# Designing a minibinder for a Streptomyces peptidoglycan binding-like domain

The target was a peptidoglycan binding-like domain-containing protein from Streptomyces.

Target sequence: MDPDGAGTLREGATGPEVTELQQRLLRIPDVYRDGATSGSYDPTLTAAVARFQLWYGIRGDETGVYGNDTRAALESRTAPVSG

Starting minibinder: PSKKEELKEERKEVIEKGREVFRKLLDEMGVSEEDKEKAEEVFDKMIEAVENPEEFEEAAKELKKIVKGSEELVDFAEFLKRRLKEIEEEVLAN

Computed backbone of the complex, before any changes:
């Protein structure tokens, strides 16, 4: 298993991919209420990702890590805004 | 395995993963090993008190005394309580 595969985000990551994750999580009820779209994967974001994983039963990724299974689930629930 | 058995395994998995997240949050707060152990015991009481609001509230007050600024920890435990209650209702429906 490749822990640092392409597209996996974890605590310490920065960049526009983290900003997109934060924006999508803000659209999910009760997982990232006080969250910023800072572009920095901080402990608050780690907890929010974990909350999403626990509520929706995501099993394929490490808890608090935004891997392939978590991304697929989040993207399917937060389809891009037309615009 | 039957649907009911799958739901019971999911409940167990949610508890295990929930404890893992709780521990990670404690680690980020810089809590002493002694206080961390106490906080984990209180967390278990909160999980066991899913159907008893008075017990849950008492345990939440205990947690706030052990860990300064523990509002996120309490919120997380309440989040888990709701998820576990939902799973239990599905078990009864099957």
């Amino acid at each position: 298993m490749d822990p640092d595969g392409a597209g996996t985000l974890r605590e310490g990551a920065t960049g526009p991919e983290v900003t997109e994750l934060q924006q999508r999580l803000l659209r999910i009820p009760d997982v990232y209420r006080d969250g910023a779209t800072s572009g920095s994967y901080d402990p608050t974001l780690t907890a929010a990702v974990a909350r999403f994983q626990l509520w929706y039963g995501i099993r394929g990724d490490e808890t608090g890590v935004y891997g392939n299974d978590t991304r697929a689930a989040l993207e399917s629930r937060t389809a891009p805004v037309s615009g | 395995p039957s649907k009911k058995e799958e739901l019971k395994e999911e409940r167990k998995e949610v508890i295990e993963k929930g404890r893992e997240v709780f521990r990670k949050l404690l680690d980020e707060m810089g809590v002493s090993e002694e206080d961390k152990e106490k906080a984990e015991e209180v967390f278990d009481k909160m999980i066991e008190a899913v159907e008893n609001p008075e017990e849950f509230e008492e345990a939440a007050k205990e947690l706030k005394k052990i860990v300064k600024g523990s509002e996120e920890l309490v919120d997380f435990a309440e989040f888990l309580k709701r998820r576990l209650k939902e799973i239990e209702e599905e078990v009864l429906a099957n």

Every structure and outcome here came from a prediction model, and nothing was measured at the bench.

## Mutant 1: Lys24 to Leu and Phe79 to Ile

In the starting binder, Lys24 on helix 1 hydrogen-bonded to the backbone of target Thr63, and Phe79 on helix 4 rested against target Arg51 and Trp55. With both replaced, the modelled interface deteriorated, and the binder could no longer be placed reliably. Leucine cannot make that hydrogen bond and isoleucine lacks a broad ring, so either substitution could have been responsible.

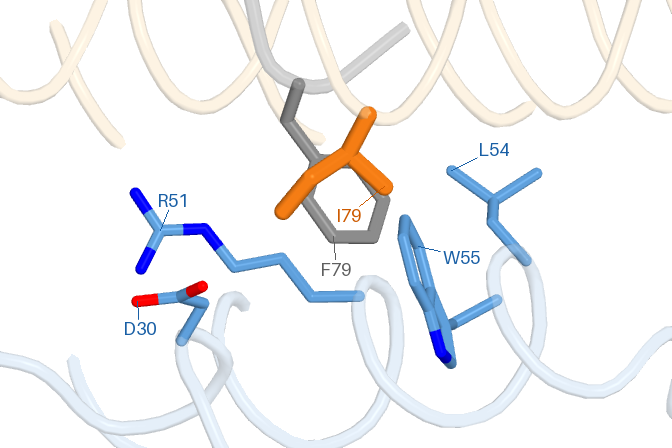
Phe79 to Ile near target Asp30, Arg51, Leu54 and Trp55, with the old side chain in gray, the new one in orange and target residues in blue. Only one of the repeated predictions is pictured each time, with dashes for its possible hydrogen bonds; the description keeps to bonds found in a majority of the models.

## Mutant 2: Val14 to Ile

Val14, on binder helix 1, only grazed target Leu54. Adding a carbon was expected to hurt badly, and the prediction gave no dependable binding arrangement. There may have been little spare room here, although such a faint contact does not explain so large an effect.

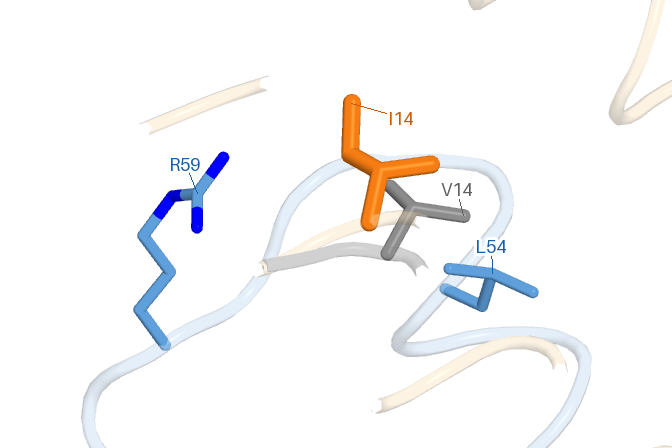
Val14 to Ile, with target Leu54 and Arg59.

## Mutant 3: Asp27 to Ala and Glu28 to Ala

Of these neighbors on binder helix 1, Asp27 had no consistent contact with the target, while Glu28 touched target Pro43 and lay near the negative charge of target Glu11. The modelled interface improved, making this the best design so far.

Ala28 kept the Pro43 contact, and Ala27 stayed clear of the target. Elsewhere, binder Val21 and Leu25 settled against target Ala47, and binder Glu72 hydrogen-bonded to target Thr44. Relief of charge repulsion is a plausible reason, but the two substitutions were not tested separately.

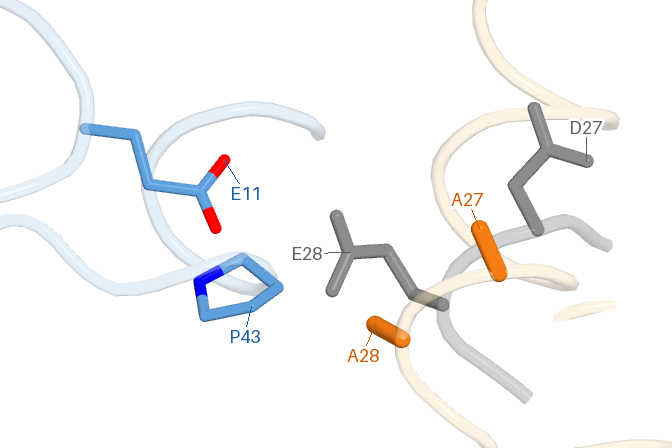
Glu28 to Ala and Asp27 to Ala, with target Glu11 and Pro43.

## Mutant 4: Phe79 to Glu

The ring of binder Phe79 now lay against target Arg51, Leu54 and Trp55. Exchanging it for an acid improved the modelled interface greatly, and the substitution was carried forward.

Glu79 formed a salt bridge with Arg51 and still touched Trp55, despite sitting near the like charge of target Asp30. The whole binder shifted: its Glu20 gained a hydrogen bond to target Thr63, and its Val21 traded target Ala47 for Arg51 and Leu54. The hydrogen bond from binder Glu72 to target Thr44 was lost, as was a salt bridge from binder Arg82 to Asp30. The benefit probably came from the new charge pairing and the repositioning together.

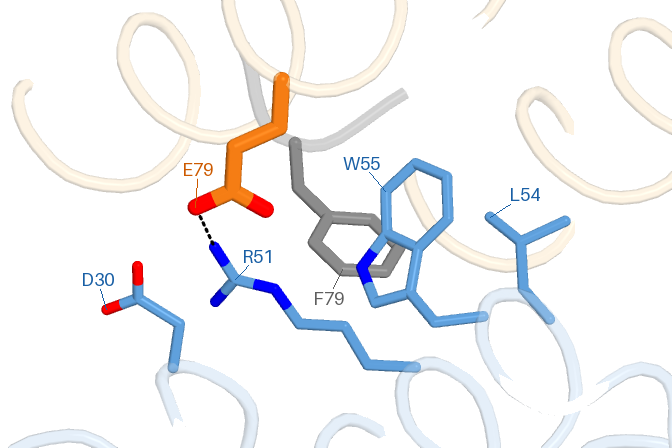
Phe79 to Glu, with target Asp30, Arg51, Leu54 and Trp55.

## Mutant 5: Lys17 to Arg

Lys17, on binder helix 1, brushed target Leu54 and Thr63. Arginine left the modelled interface about as good as before and was not adopted. It leaned on Leu54 and hydrogen-bonded to the backbone of target Ile58, but also brought its positive charge close to target Arg59. Those effects may have cancelled.

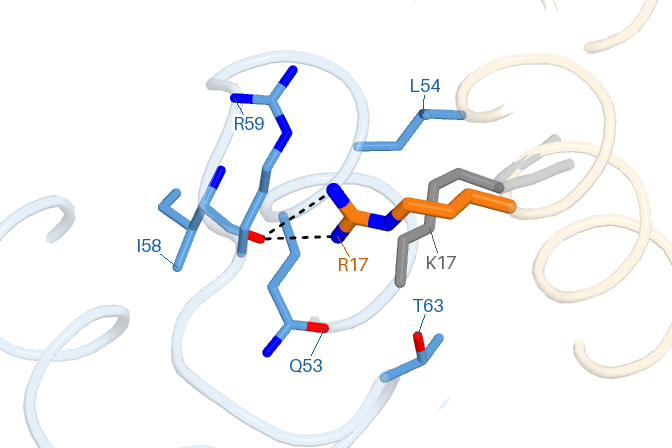
Lys17 to Arg, with target Gln53, Leu54, Ile58, Arg59 and Thr63.

## Mutant 6: Ile47 to Met and Glu51 to Asp

Binder Ile47 sat in helix 2 and binder Glu51 in a loop, neither in regular contact with the target. The pair of substitutions was expected to hurt. The new side chains did not engage the target either, so contacts offer no explanation, though an effect on the binder's own fold is possible.

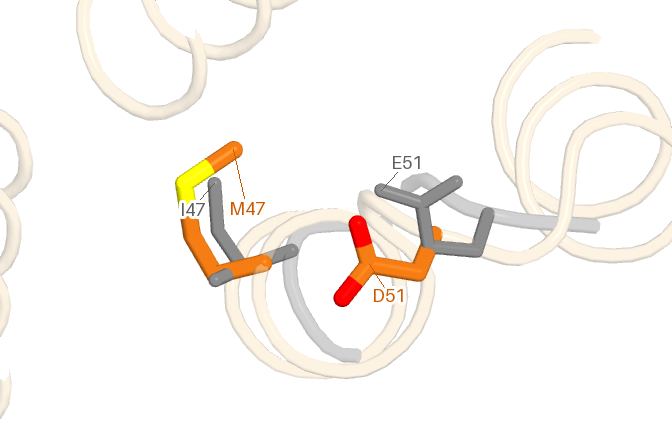
Ile47 to Met and Glu51 to Asp, with no target residue near enough to be drawn.

## Mutant 7: Lys17 to Ile

Binder Lys17, with its light touch on target Leu54 and Thr63, was next replaced by a branched hydrophobic residue. The modelled interface held level, and lysine stayed. Ile17 lay against Leu54 and target Arg59, yet as with arginine, closer contact here brought no predicted advantage.

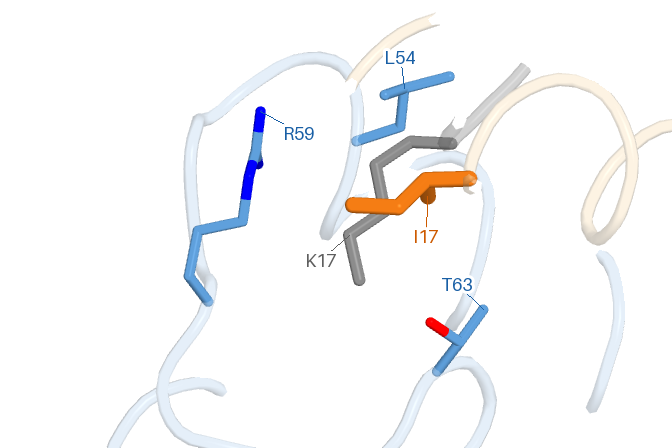
Lys17 to Ile, with target Leu54, Arg59 and Thr63.

## Mutant 8: Leu80 to Asn

Leu80, on binder helix 4, sat against the ring of target Trp55. With asparagine in its place, the modelled interface deteriorated sharply. Asn80 made only glancing contact with target Leu54 and Trp55. A small polar amide is probably a poor partner for this hydrophobic patch, and it may also have supported the helix less well.

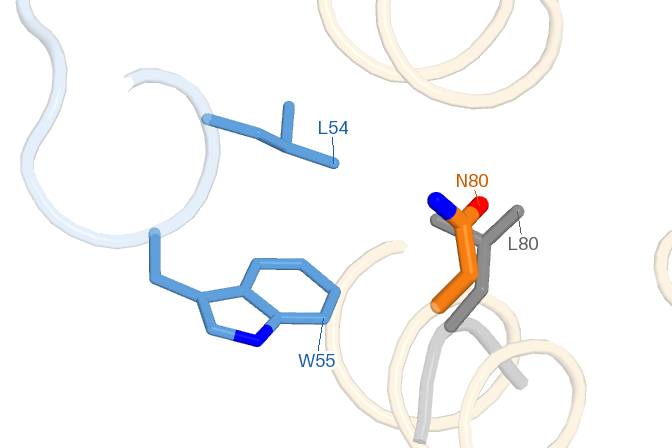
Leu80 to Asn, with target Leu54 and Trp55.

## Mutant 9: Asp75 to Ile and Lys81 to Ala

On binder helix 4, Asp75 formed a salt bridge with Arg33 in a target loop, while Lys81 had no lasting target contact. Together, the substitutions were expected to hurt. Ile75 merely skimmed target Arg33 and Arg51, and Ala81 remained out of contact. The lost salt bridge is the likelier cause, although Lys81 to Ala may have contributed.

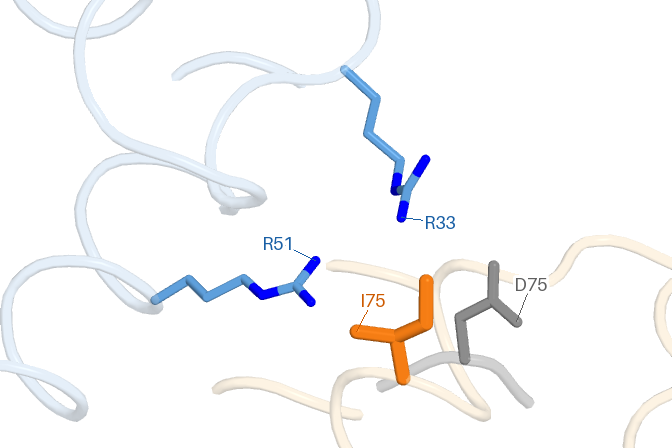
Asp75 to Ile, with target Arg33 and Arg51.

## Mutant 10: Leu25 to Lys

Leu25, on binder helix 1, rested on the small side chain of target Ala47. Lysine made the modelled interface much worse, leaving the binder's position uncertain. A positive charge would plausibly be unwelcome against a nonpolar surface with target Arg51 nearby.

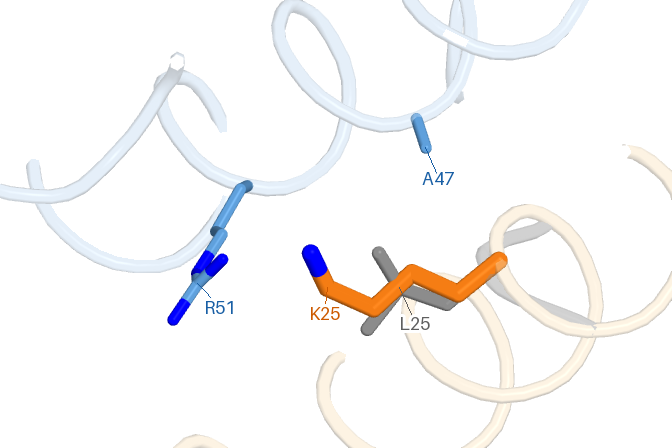
Leu25 to Lys, with the variant laid onto the earlier design's pose beside target Ala47 and Arg51.

## Mutant 11: Lys24 to Glu

In the best design so far, binder Lys24 stretched across target Thr46, Ala47, Ala50 and Thr63. Reversing its charge was expected to hurt a great deal. Of those contacts, Glu24 kept only Ala47. This patch of methyl groups and uncharged polar atoms probably suited the hydrocarbon stem of lysine far better than a carboxylate.

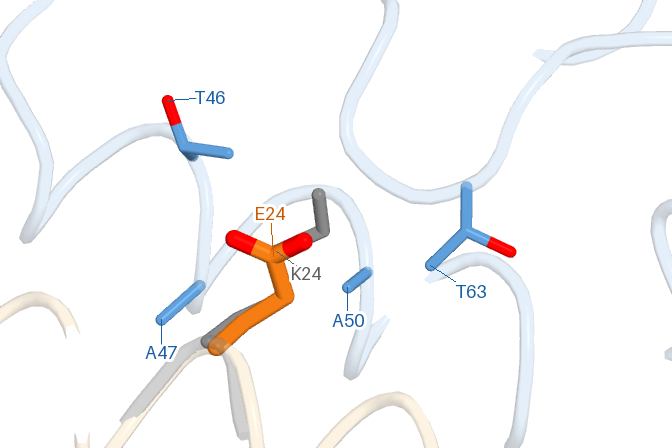
Lys24 to Glu, with target Thr46, Ala47, Ala50 and Thr63.

## Mutant 12: Ala27 to Met

Binder Ala27 just reached target Pro43. Lengthening it to methionine made no real difference to the modelled interface, so alanine remained. Met27 found no stable partner on the target, suggesting that this position lay outside the useful binding surface.

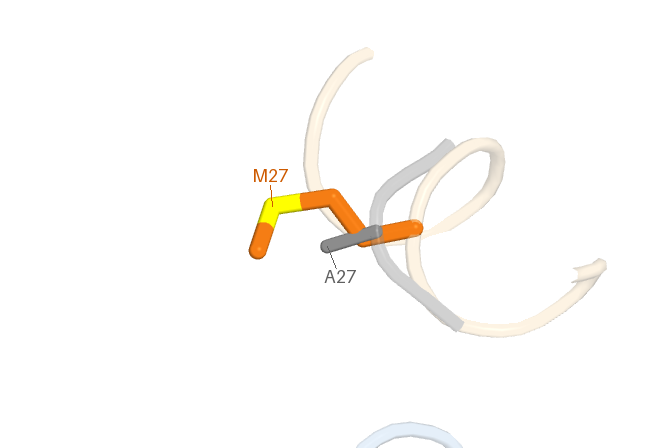
Ala27 to Met, with no target residue in drawing range.

## Mutant 13: Leu25 to Met

Binder Leu25, still resting on target Ala47, was changed to an unbranched nonpolar residue. This substitution was expected to help, and the mutant became the best design so far.

Met25 itself touched target Ala47 and Arg51 only lightly, while binder Glu72 gained contact with target Arg33. The contacts do not fully explain the gain. Flexible methionine may have let the helices settle more comfortably, without introducing a charge as lysine had.

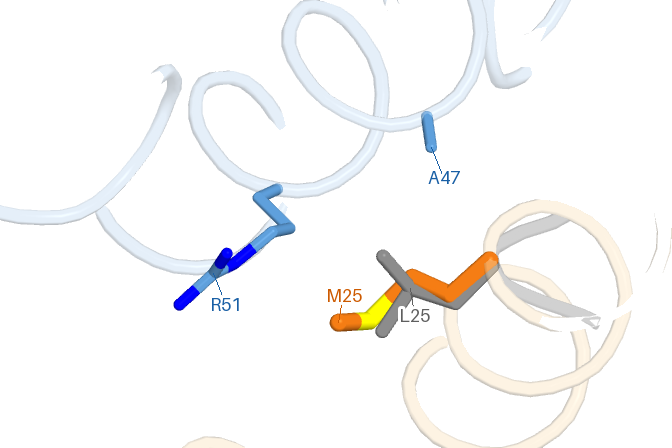
Leu25 to Met, with target Ala47 and Arg51.

## Mutant 14: Glu10 to Lys

Glu10, early in binder helix 1, was in marginal contact with target Arg59. After the charge reversal, the modelled interface deteriorated. Lys10 had no persistent contact with the target. Even without a salt bridge, the acid may have offered Arg59 an attraction that lysine turned into repulsion.

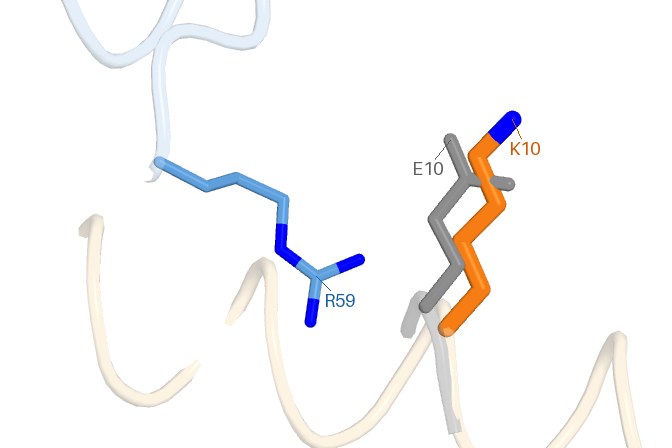
Glu10 to Lys, with target Arg59.

## Mutant 15: Glu72 to Leu

Glu72, on binder helix 4, lay against target Arg33 and formed a salt bridge with target Arg51. Leucine was expected to hurt severely. It preserved the Arg33 contact but could not pair with Arg51, which suggested that charge mattered more than bulk between these arginines.

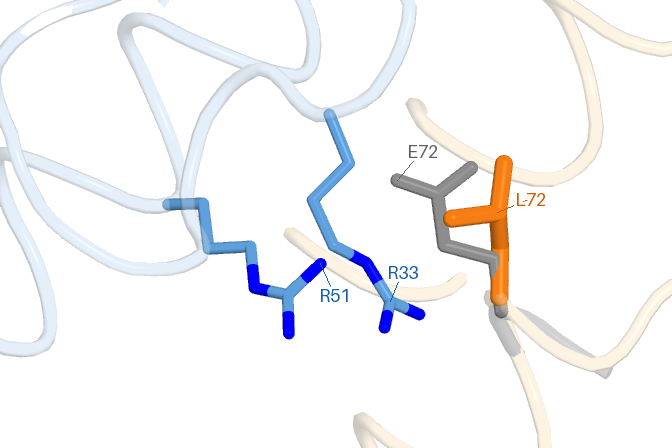
Glu72 to Leu, with target Arg33 and Arg51.

## Mutant 16: Glu72 to Asp

The same binder glutamate, touching target Arg33 and paired with Arg51, was shortened by one carbon. The modelled interface neither improved nor deteriorated appreciably, and Glu72 was retained. Asp72 gave up the Arg33 contact but kept the Arg51 salt bridge. As the mirror image of the leucine result, this pointed to negative charge as the important feature.

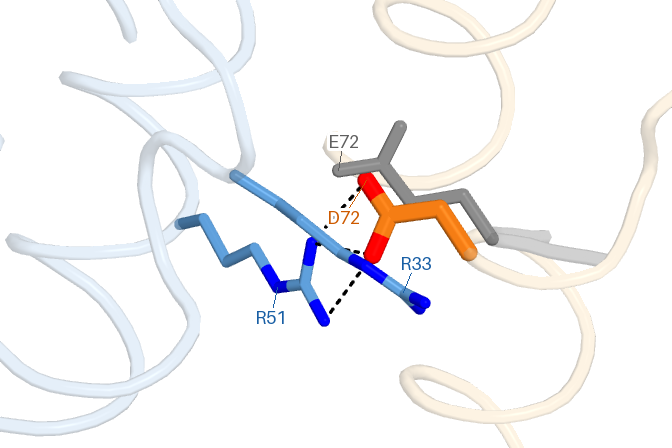
Glu72 to Asp, with target Arg33 and Arg51.

## Mutant 17: Lys17 to Pro and Arg83 to Glu

Binder Lys17 grazed target Leu54 and Thr63, while Arg83 on binder helix 4 lay against target Trp55. Changing both made the modelled interface worse.

Pro17 touched Leu54 and Glu83 still reached Trp55, but binder Glu13 lost its salt bridge with target Arg59. Proline may have distorted helix 1, which carries Glu13, or glutamate may have suited the tryptophan ring less well than arginine. This mutant could not separate the two.

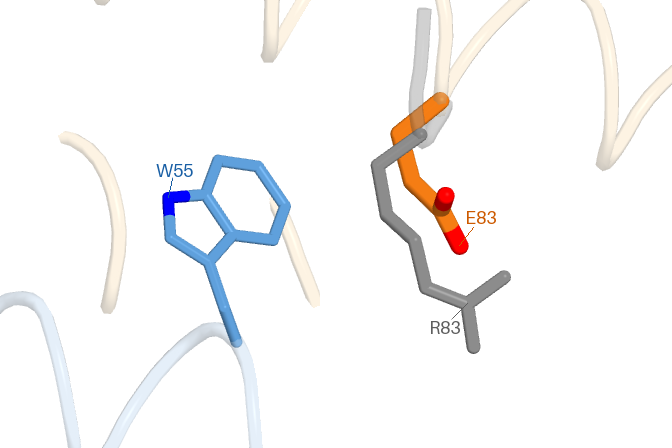
Arg83 to Glu, with target Trp55.

## Mutant 18: Lys24 to Leu and Glu72 to Asp

Binder Lys24 now spanned target Thr46, Ala47, Thr63 and Gly64, and binder Glu72 still met target Arg33 and Arg51. The two substitutions left the modelled interface essentially unchanged and were not carried forward.

Leu24 retained Thr46 and Ala47, while Asp72 formed salt bridges with both arginines. Since Asp72 alone had been neutral, position 24 apparently did not need a positive charge in this design. Leucine had fared worse in mutant 1, but there it came with Ile79 in an earlier binder.

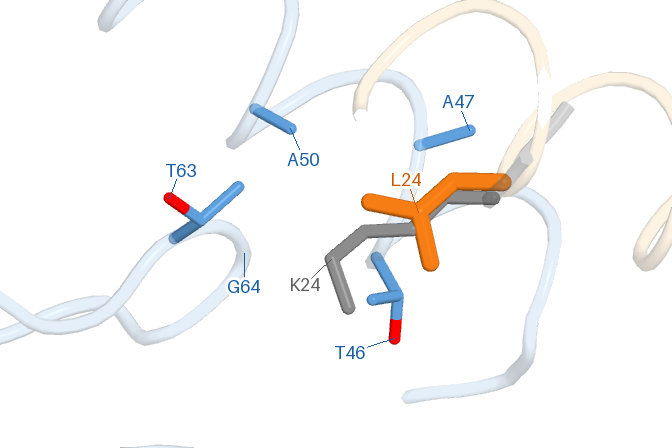
Lys24 to Leu, with target Thr46, Ala47, Ala50, Thr63 and Gly64.

## The best design

Mutant 13 was the best overall, combining Leu25 to Met, Asp27 to Ala, Glu28 to Ala and Phe79 to Glu. Its interface was confidently modelled and greatly improved over the start.

Final sequence: PSKKEELKEERKEVIEKGREVFRKMLAAMGVSEEDKEKAEEVFDKMIEAVENPEEFEEAAKELKKIVKGSEELVDFAEELKRRLKEIEEEVLAN

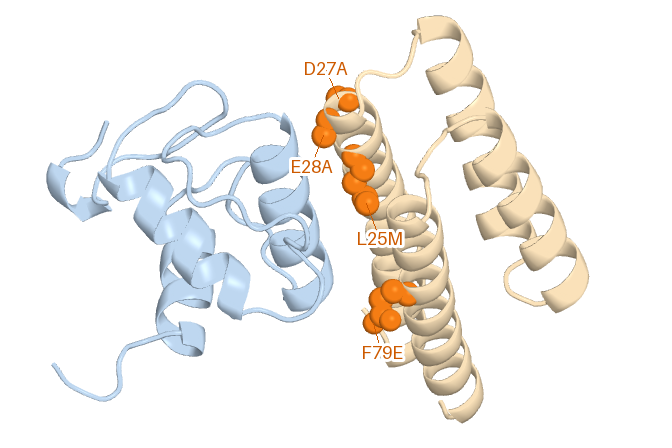
The whole final complex, with the target in pale blue, the binder in pale orange and side chains that differ from the start as orange spheres.

## What this target wants from a binder

The predictions favored nonpolar contact along the target helix bearing Ala47, Ala50, Leu54 and Trp55. Binder Val21 covered Ala50, Arg51 and Leu54, while Phe76 met Arg51, Leu54 and Trp55. Neither was varied. Trp55 was also flanked by binder Arg83 and Leu80, and the latter appeared to need a hydrophobic side chain.

They also favored acids facing the target's arginines: binder Glu13 at Arg59, Asp75 at Arg33, and either Glu or Asp at position 72 for Arg51. Glutamate at binder position 79 gave the largest predicted gain, although in the final model it rested on Trp55 and its earlier salt bridge was no longer evident.

Along binder helix 1, Glu20 hydrogen-bonded to target Thr63, position 24 accepted lysine or, alongside Asp72, leucine, and position 25 did best with methionine. Ala28 fitted against target Pro43 and Thr44, while positions 17 and 27 tolerated some variety.

The predictions argued against an acid at binder position 24, lysine at 10 or 25, isoleucine at 14, asparagine at 80 and loss of the charge at 72. With less certainty, because these were changed in pairs, they also discouraged proline at 17, removing the acid at 75 and keeping an acid at 28 near target Glu11.